Designing a minibinder for a ChsH2 OB-fold protein

The starting design is a 92-residue minibinder that rests several strands and loops against its target, a ChsH2 C-terminal OB-fold domain-containing protein from Alphaproteobacteria.

Target sequence: MKRPVQENLFEEGPPPRLLGSRCRETGELFYPVQAMNPVTHREGTMEQVALPSTGVLLNFSRIARAAPGLPSPFAIGIIALDGGPTLTAQLTDWQDVDLRTGMPVEMTLGCVRTEPDGTSLIGPQYRPAGGSRT

Starting design: GGYFLHLFEQDNTLAVRVSDDNSFVQIVRADVLEKERDGDEITLLVRDPSGDEARLVIQRDDDGDYRLVSVESASPRLRAIFERVDYVSVDQ

Predicted starting complex, target first:
């Protein structure tokens, strides 16, 4: 069984994209969807948008021993999406790549956790971009 | 699920971010005002956007994984958040 890790975080695509908000007054992008602008504190200025699917890897860490249900080993990164915002997410397709700060990454959807009953939680992951296999 | 704490640097600013460990949606981001490292132990003073502060102690274990071992804060909200941290990552 599969279900989204959280409602209203992403659209499936193609291509899959995160869902966020844009402030009509400032043009600033936010993740996840926000009812109020967290910088100006004004309501009524936010519209839901699909965010860019590509960005750059600002930082990353590897965890040798993940809790049950998480990938093991597993990696997490801070991603600066092209055009904003910056967010944290699980990395995928990273084990055969020398991860480095500044490398391009792209969003994909995958299993971010398996629940004890075997349900797969589907969520956003980022992988090294330019991974064309052709 | 619990929370994930990430100690990182962006634009010459050192910060911590706490996120849900399933979706990684941000729960709080706080600037690091002070950092001390003594071997495998990192002590941080952090301040969130509300101006609330916390003192955190992070230790690296024999496997090289980090964990949050102490939280001191006058803010019940920050204490509740940090007490749910199950994992810590520290950028190089």
């Amino acid at each position: 069984m599969k279900r989204p890790v959280q409602e209203n975080l992403f659209e499936e695509g193609p291509p899959p994209r995160l869902l966020g908000s844009r402030c009509r007054e400032t043009g600033e992008l936010f993740y996840p969807v926000q009812a109020m602008n967290p910088v100006t504190h004004r309501e009524g200025t936010m519209e839901q948008v699909a965010l860019p699917s590509t960005g750059v890897l600002l930082n990353f860490s590897r965890i040798a021993r993940a809790a049950p249900g998480l990938p093991s080993p597993f990696a997490i990164g801070i991603i600066a999406l092209d055009g904003g915002p910056t967010l944290t997410a699980q990395l995928t397709d990273w084990q055969d790549v020398d991860l480095r700060t500044g490398m391009p990454v792209e969003m994909t959807l995958g299993c971010v956790r398996t629940e004890p009953d075997g349900t797969s939680l589907i969520g956003p992951q980022y992988r090294p971009a330019g991974g064309s296999r052709t | 699920g619990g929370y994930f704490l990430h100690l990182f640097e962006q634009d010459n600013t050192l910060a911590v971010r706490v996120s849900d460990d399933n979706s990684f949606v941000q729960i709080v981001r706080a600037d690091v005002l002070e950092k001390e490292r003594d071997g495998d132990e990192i002590t941080l003073l952090v301040r969130d956007p509300s101006g609330d502060e916390a003192r955190l102690v992070i230790q690296r274990d024999d496997d090289g994984d980090y964990r949050l071992v102490s939280v001191e804060s006058a803010s019940p909200r920050l204490r509740a958040i940090f007490e749910r941290v199950d994992y810590v990552s520290v950028d190089q």

On the binder's first strand, Phe4, His6 and Phe8 cover the target's Ile63, Ile76 and Ile78. In a binder loop, Asn22 hydrogen-bonds to target Arg113, and Phe24 lies against target Phe74, Ile76 and Thr88. The binder's Asp65 and Tyr87 hydrogen-bond to the backbone of a target loop spanning Ala64 to Ala67.

All structures here are computed, and each change's effect is inferred from the predicted interface rather than measured. Every step makes two swaps in the best binder so far, called the parent sequence.

Step 1. Q: What happens with glutamate in place of Asn22 and glycine in place of Phe24? A: The pair is predicted to improve binding greatly. Glu22 turns the hydrogen bond with target Arg113 into a salt bridge and also lies against target Val5 and Val112. Gly24 gives up the aromatic ring's packing, and the binder shifts, bringing its Phe4 and Ser19 onto target Thr88. Either the charge pairing or the new seating could drive the gain. Both swaps are kept.

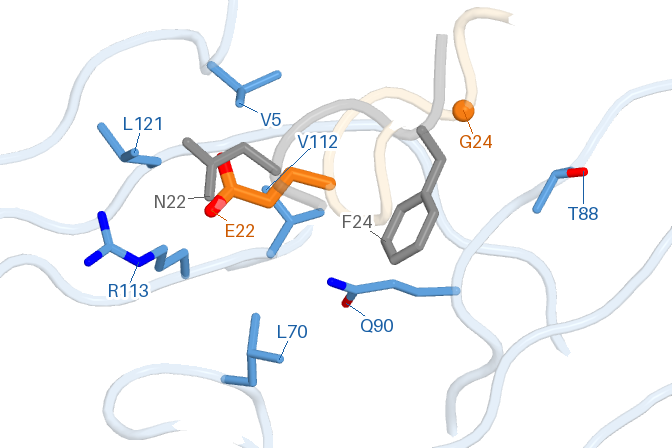
Glutamate in place of Asn22 and glycine in place of Phe24 near target Val5, Thr88 and Arg113, with old side chains gray, new ones orange and target residues blue. Throughout, dashed lines are the polar contacts of just the one model drawn; only those that persist from model to model count as bonds in the text.

Step 2. Q: How about glutamate in place of both Val25 and Tyr87? A: This is predicted to impair binding. Position 25 keeps target Pro32 but loses Tyr31, while position 87 holds on to the target loop but loses Phe74. Both sites are largely nonpolar and probably suit a charged group poorly. The parent sequence stays.

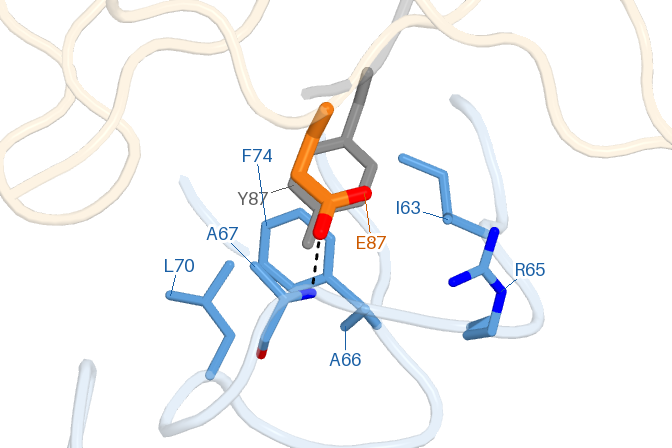
Glutamate in place of Tyr87, beside target Ile63, Ala67 and Phe74.

Step 3. Q: What comes of leucine in place of Tyr87 and asparagine in place of Asp91? A: Together they are predicted to improve binding. Leu87 loses tyrosine's hydrogen bond to target Ala67 and its contact with Leu70, but still fits against Ile63, Ala66 and Phe74. Binder Asp65 gains contacts along target Ile63 to Arg65, perhaps because leucine leaves more room. Asn91 keeps the hydrogen bond to target Asn59 and adds packing there. Both swaps carry forward.

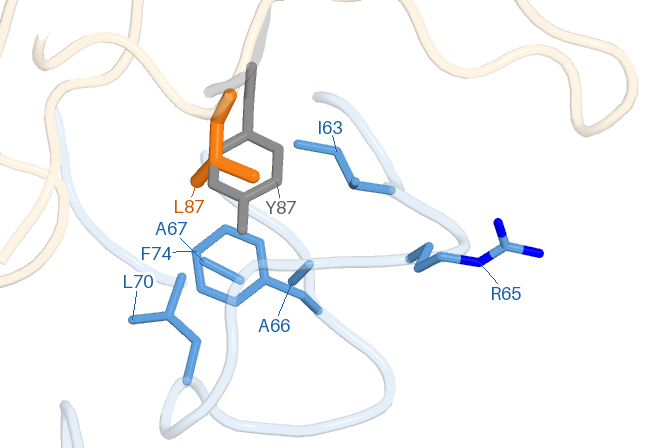
Leucine in place of Tyr87, beside target Ile63, Ala66 and Phe74.

Step 4. Q: What do asparagine in place of Asp21 and methionine in place of Val25 do? A: They are predicted to impair binding severely, and are dropped. Asp21 touches target Leu70 and makes a backbone hydrogen bond to Gln90, whereas Asn21 has no lasting partner. Met25 keeps target Pro32 but loses Tyr31, suggesting that a compact, branched side chain fits that pair better than a long, flexible one.

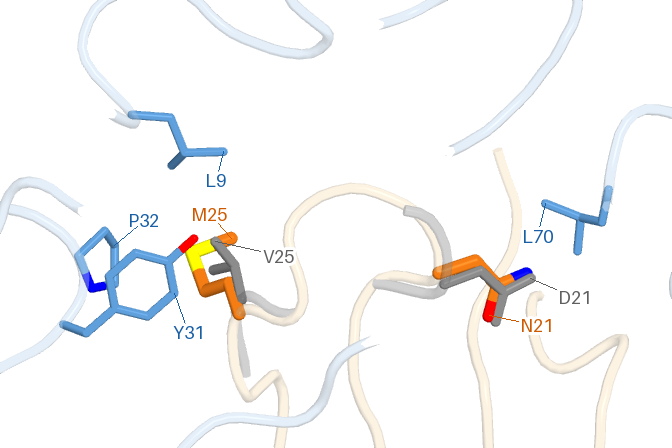
Methionine in place of Val25 and asparagine in place of Asp21, with target Tyr31, Pro32 and Leu70.

Step 5. Q: And glutamate in place of Asp11, with valine in place of Leu68? A: These swaps are predicted to improve binding, and join the parent sequence. Neither position holds a contact with the target before or after. Binder His6 gains packing against target Asn59, but the contacts do not explain how the swaps help.

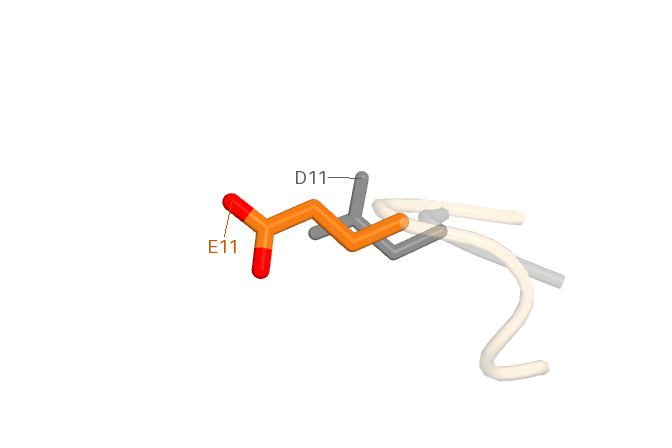
Glutamate in place of Asp11, with no target residue near enough to draw.

Step 6. Q: What follows from isoleucine in place of both Gly24 and Val88? A: Binding is predicted to be greatly impaired, and the swaps are discarded. The variant cannot be placed reliably on the target, so its contacts are unknown. In the parent sequence, Gly24 just grazes target Tyr31 and Thr88, and Val88 grazes target Ile63. The shifted binder may lack room for bulk at position 24, though Ile88 could also be responsible.

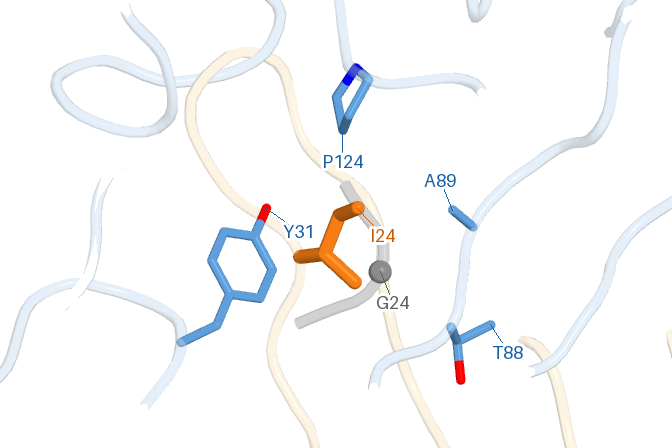
Isoleucine in place of Gly24, overlaid on the parent's pose near target Tyr31, Thr88 and Pro124.

Step 7. Q: How does the binder fare with alanine in place of Val28 and arginine in place of Leu87? A: The combination is predicted to impair binding and is not kept. Arg87 still meets target Ile63 and adds a hydrogen bond to the Arg65 backbone, but leaves Ala66 and Phe74. The new bond may not repay that lost hydrophobic packing. Position 28 has no stable target contact either way.

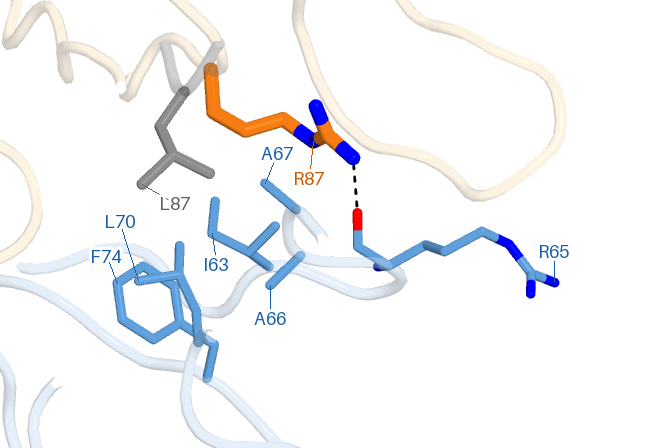
Arginine in place of Leu87, among target Ile63, Arg65, Ala66 and Phe74.

Step 8. Q: What about phenylalanine in place of His6 and asparagine in place of Gln10? A: This pair is predicted to impair binding. His6 hydrogen-bonds to target Asn59 and rests on Ile78. Phenylalanine cannot make that bond, and sits instead on target Ile63, Phe74 and Ile76, with the binder in a different pose. Position 10 makes no lasting contact in either design. The parent sequence stands.

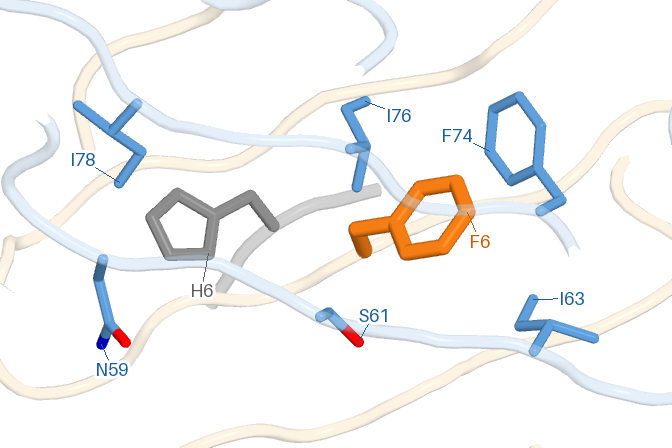
Phenylalanine in place of His6, with target Asn59, Ile63, Phe74 and Ile78.

Step 9. Q: Does it matter if the binder has asparagine in place of Gln10 and arginine in place of Ser50? A: Yes, the swaps are predicted to impair binding, and are set aside. Neither site engages the target before or after. Binder His6 loses its packing against target Asn59, but the contacts offer no direct cause.

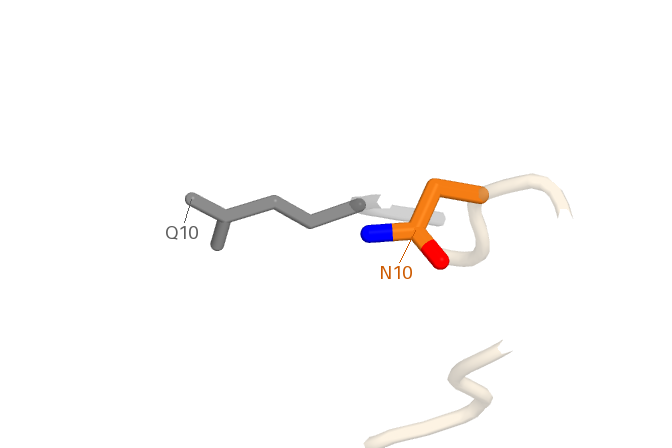
Asparagine in place of Gln10, with no target residue close enough to show.

Step 10. Q: What happens when phenylalanine in place of His6 joins arginine in place of Leu87? A: Predicted binding is impaired, so neither stays. The pose changes again, with Phe6 leaving target Asn59 for Ser61, Ile63, Phe74 and Ile76. Arg87 only brushes target Ala67 and Pro68. The new ring appears to take over part of the patch that leucine covers in the parent sequence.

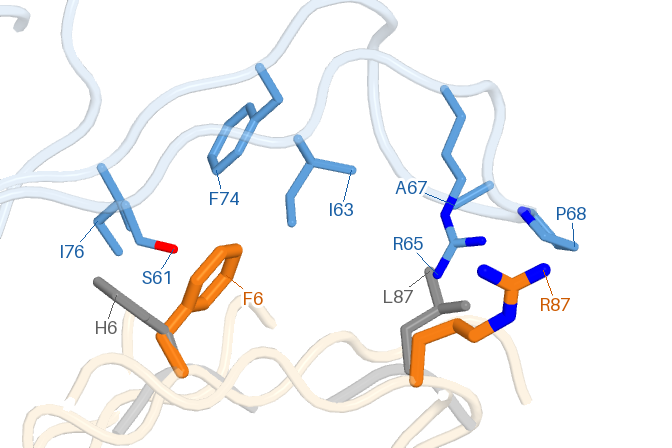
Phenylalanine in place of His6 and arginine in place of Leu87 near target Ile63, Ala67 and Phe74, with the old binder overlaid on the new pose.

Step 11. Q: What is the effect of glutamate in place of Asp63 and asparagine in place of Asp65? A: They are predicted to impair binding sharply. Glu63 gains a salt bridge to target Arg65. Asn65, however, loses aspartate's packing on target Ile63 and Ala64 and its hydrogen bonds to the Ala64 and Arg65 backbone. A carboxylate is well suited to accepting bonds from backbone NH groups, a grip that seems to outweigh the salt bridge. Both swaps are dropped.

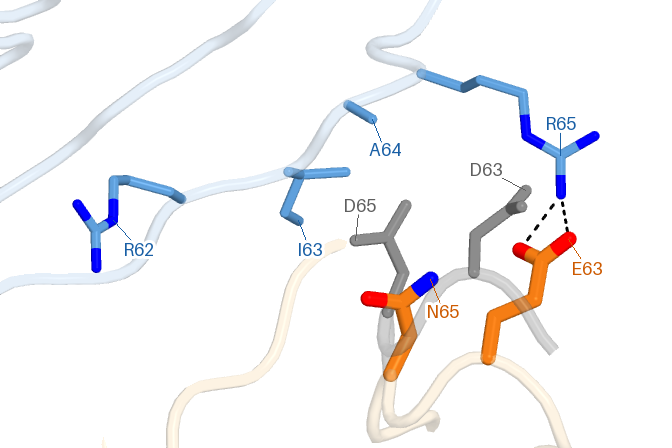
Asparagine in place of Asp65 and glutamate in place of Asp63, beside target Ile63, Ala64 and Arg65.

Step 12. Q: How about alanine in place of Glu22 and phenylalanine in place of Asp65? A: The two are predicted to impair binding greatly, and are not kept. Ala22 still touches target Val112 and Arg113 but cannot form the salt bridge. Phe65 touches target Ile63 but has no side-chain atom to bond with the loop's backbone. Two polar anchors go at once, so their shares of the loss are unclear.

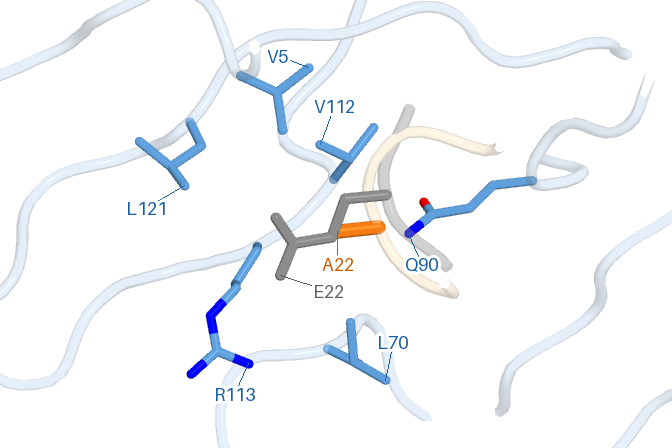
Alanine in place of Glu22, near target Val5, Val112 and Arg113.

Step 13. Q: What comes of glutamine in place of Asp65 and isoleucine in place of Leu87? A: This change is predicted to impair binding. Gln65 retains the hydrogen bonds to the target backbone, but lacks the charge and loses packing on target Ala64. Ile87 keeps target Ile63 and Phe74 but misses Ala66, plausibly because it branches closer to its backbone than leucine does. The parent sequence remains.

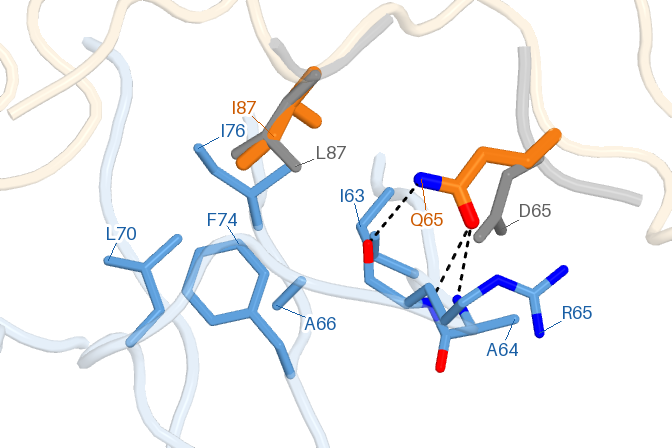
Glutamine in place of Asp65 and isoleucine in place of Leu87, with target Ile63, Ala64, Ala66 and Phe74.

Step 14. Q: And aspartate in place of Glu22, alongside isoleucine in place of Leu87? A: These too are predicted to impair binding, and are left out. Asp22 keeps glutamate's partners, salt bridge included, but binder Ser23 and Val25 lose hold of target Tyr31. The shorter side chain may tug the binder loop out of position. Ile87 again misses target Ala66.

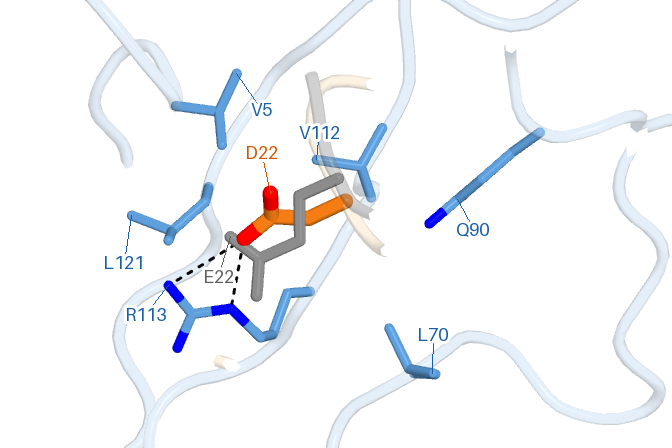
Aspartate in place of Glu22, near target Val5, Val112 and Arg113.

Step 15. Q: What do isoleucine in place of Val25 and phenylalanine in place of Asp65 do? A: Binding is predicted to be heavily impaired. Ile25 preserves the contacts with target Tyr31 and Pro32, whereas Phe65 keeps only target Ile63 and forfeits the backbone hydrogen bonds. That makes position 65 the likelier cause. Neither swap is retained.

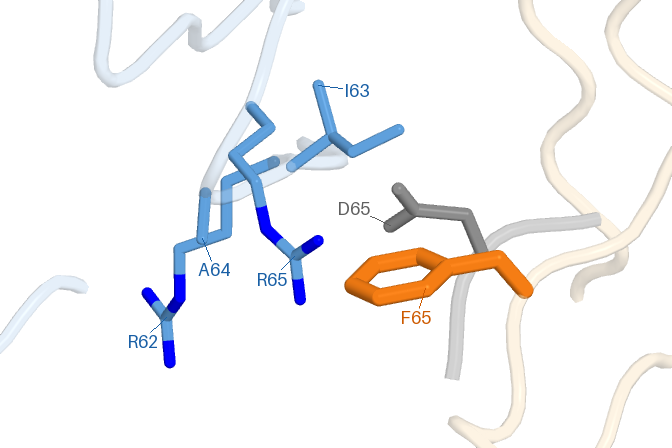
Phenylalanine in place of Asp65, beside target Ile63, Ala64 and Arg65.

Step 16. Q: What follows from tyrosine in place of His6 and threonine in place of Ser23? A: The pair is predicted to impair binding strongly and is discarded. In a different pose, Tyr6 trades target Asn59 and Ile78 for Ser61, Ile63 and Ile76. Thr23 loses the backbone hydrogen bond to target Tyr31 and only skims Val5. As with phenylalanine, a larger ring at position 6 seems to reseat the binder.

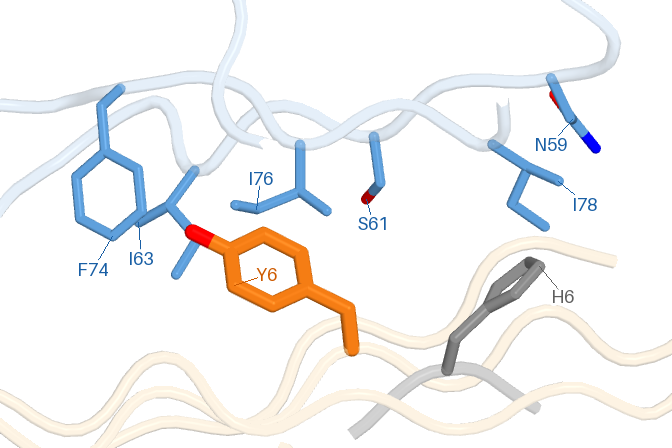
Tyrosine in place of His6, with target Asn59, Ser61, Ile63 and Ile76.

Step 17. Q: What about tyrosine in place of Arg67 and arginine in place of Leu87? A: They are predicted to impair binding. Tyr67 loses arginine's hydrogen bond to the backbone of target Arg65. Arg87 supplies a bond to that same residue but gives up target Ala66 and Phe74, so moving the arginine appears to cost packing with little in return. The parent sequence is unchanged.

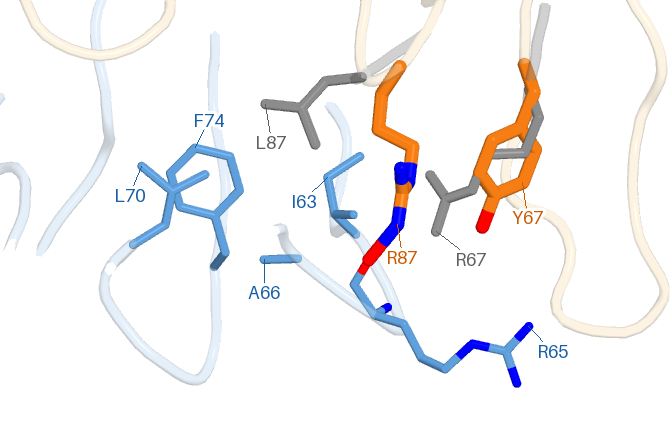
Arginine in place of Leu87 and tyrosine in place of Arg67, near target Arg65, Ala66 and Phe74.

Step 18. Q: How does the binder fare with histidine in place of Arg17 and isoleucine in place of Val88? A: The swaps are predicted to impair binding severely, and are dropped. His17 loses arginine's faint touch on target Ile78 and Thr88, and Ile88 grazes target Ile63 just as valine does. Binder Ser19 also loses its hydrogen bond to target Thr88. These modest changes do not fully explain so large an effect.

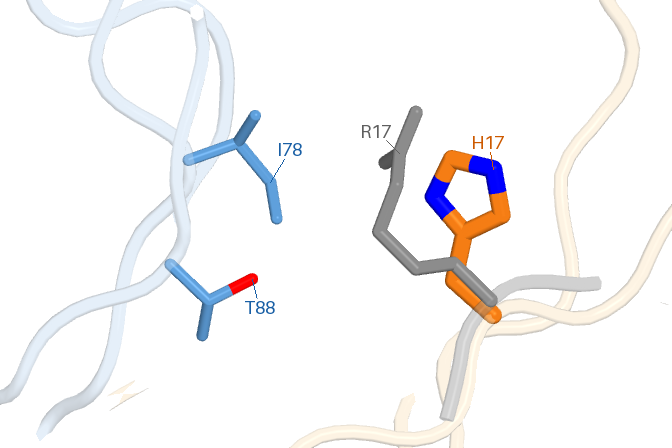
Histidine in place of Arg17, near target Ile78 and Thr88.

Step 19. Q: What happens with tyrosine in place of Arg17 and glutamine in place of Glu22? A: This is predicted to impair binding greatly, and is not kept. In a changed pose, Tyr17 lies against target Ile78, Thr86, Leu87 and Thr88 and hydrogen-bonds to the Thr86 backbone. Neutral Gln22 loses the salt bridge to target Arg113 and makes only glancing contacts. Tyrosine's new packing apparently cannot offset the lost charge pair and altered seating.

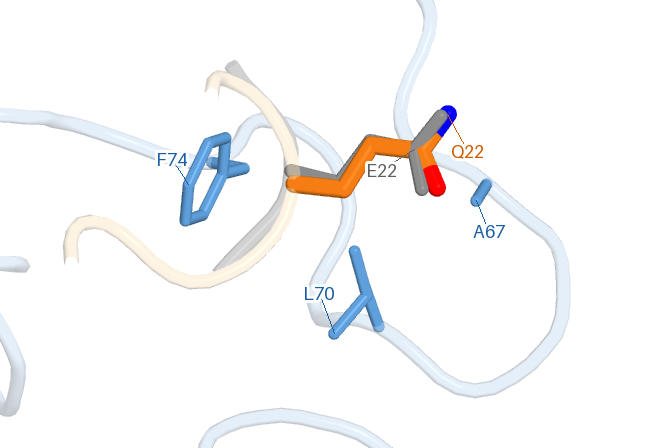
Glutamine in place of Glu22 near target Ala67, Leu70 and Phe74, with the old binder overlaid on the new pose.

The best design is the parent sequence from step 5, carrying Glu11, Glu22, Gly24, Val68, Leu87 and Asn91. Its interface is modelled with confidence, and it is predicted to bind far better than the starting design.

Final design: GGYFLHLFEQENTLAVRVSDDESGVQIVRADVLEKERDGDEITLLVRDPSGDEARLVIQRDDDGDYRVVSVESASPRLRAIFERVDLVSVNQ

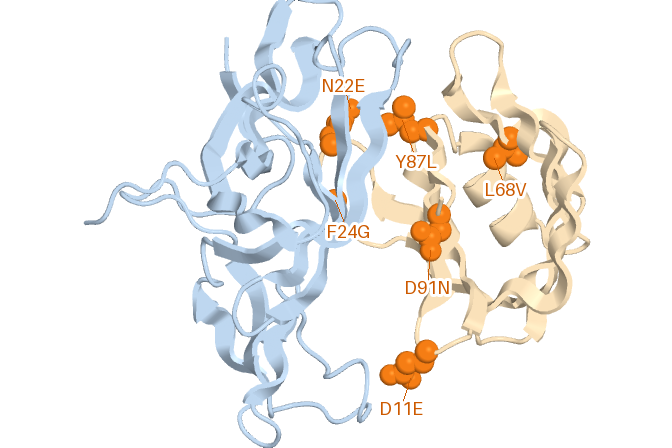
The final complex, with the target pale blue, the binder pale orange and side chains that differ from the start as orange spheres.

Because the swaps come in pairs, what this target wants at any one position is an inference. The predictions favor two acidic anchors on the binder: glutamate at 22, pairing with target Arg113, and aspartate at 65, gripping the backbone of target Ala64 and Arg65. They also favor leucine at 87 for the target's hydrophobic Ile63, Ala66 and Phe74, and histidine at 6, a small polar ring that serves both Asn59 and Ile78 on the target. Glycine at 24 accompanies the preferred seating, with a branched nonpolar residue at 25 against target Tyr31 and Pro32, and binder Phe4 and Ser19 against target Thr88.

The predictions disfavor designs that neutralize either acidic anchor, put a charge at 87, enlarge the ring at 6 or restore bulk at 24. Designs that replace binder Arg17 or carry isoleucine at 88 also fare poorly, for less obvious reasons. Overall, they favor keeping the anchors engaged together over trading one away for a new contact elsewhere.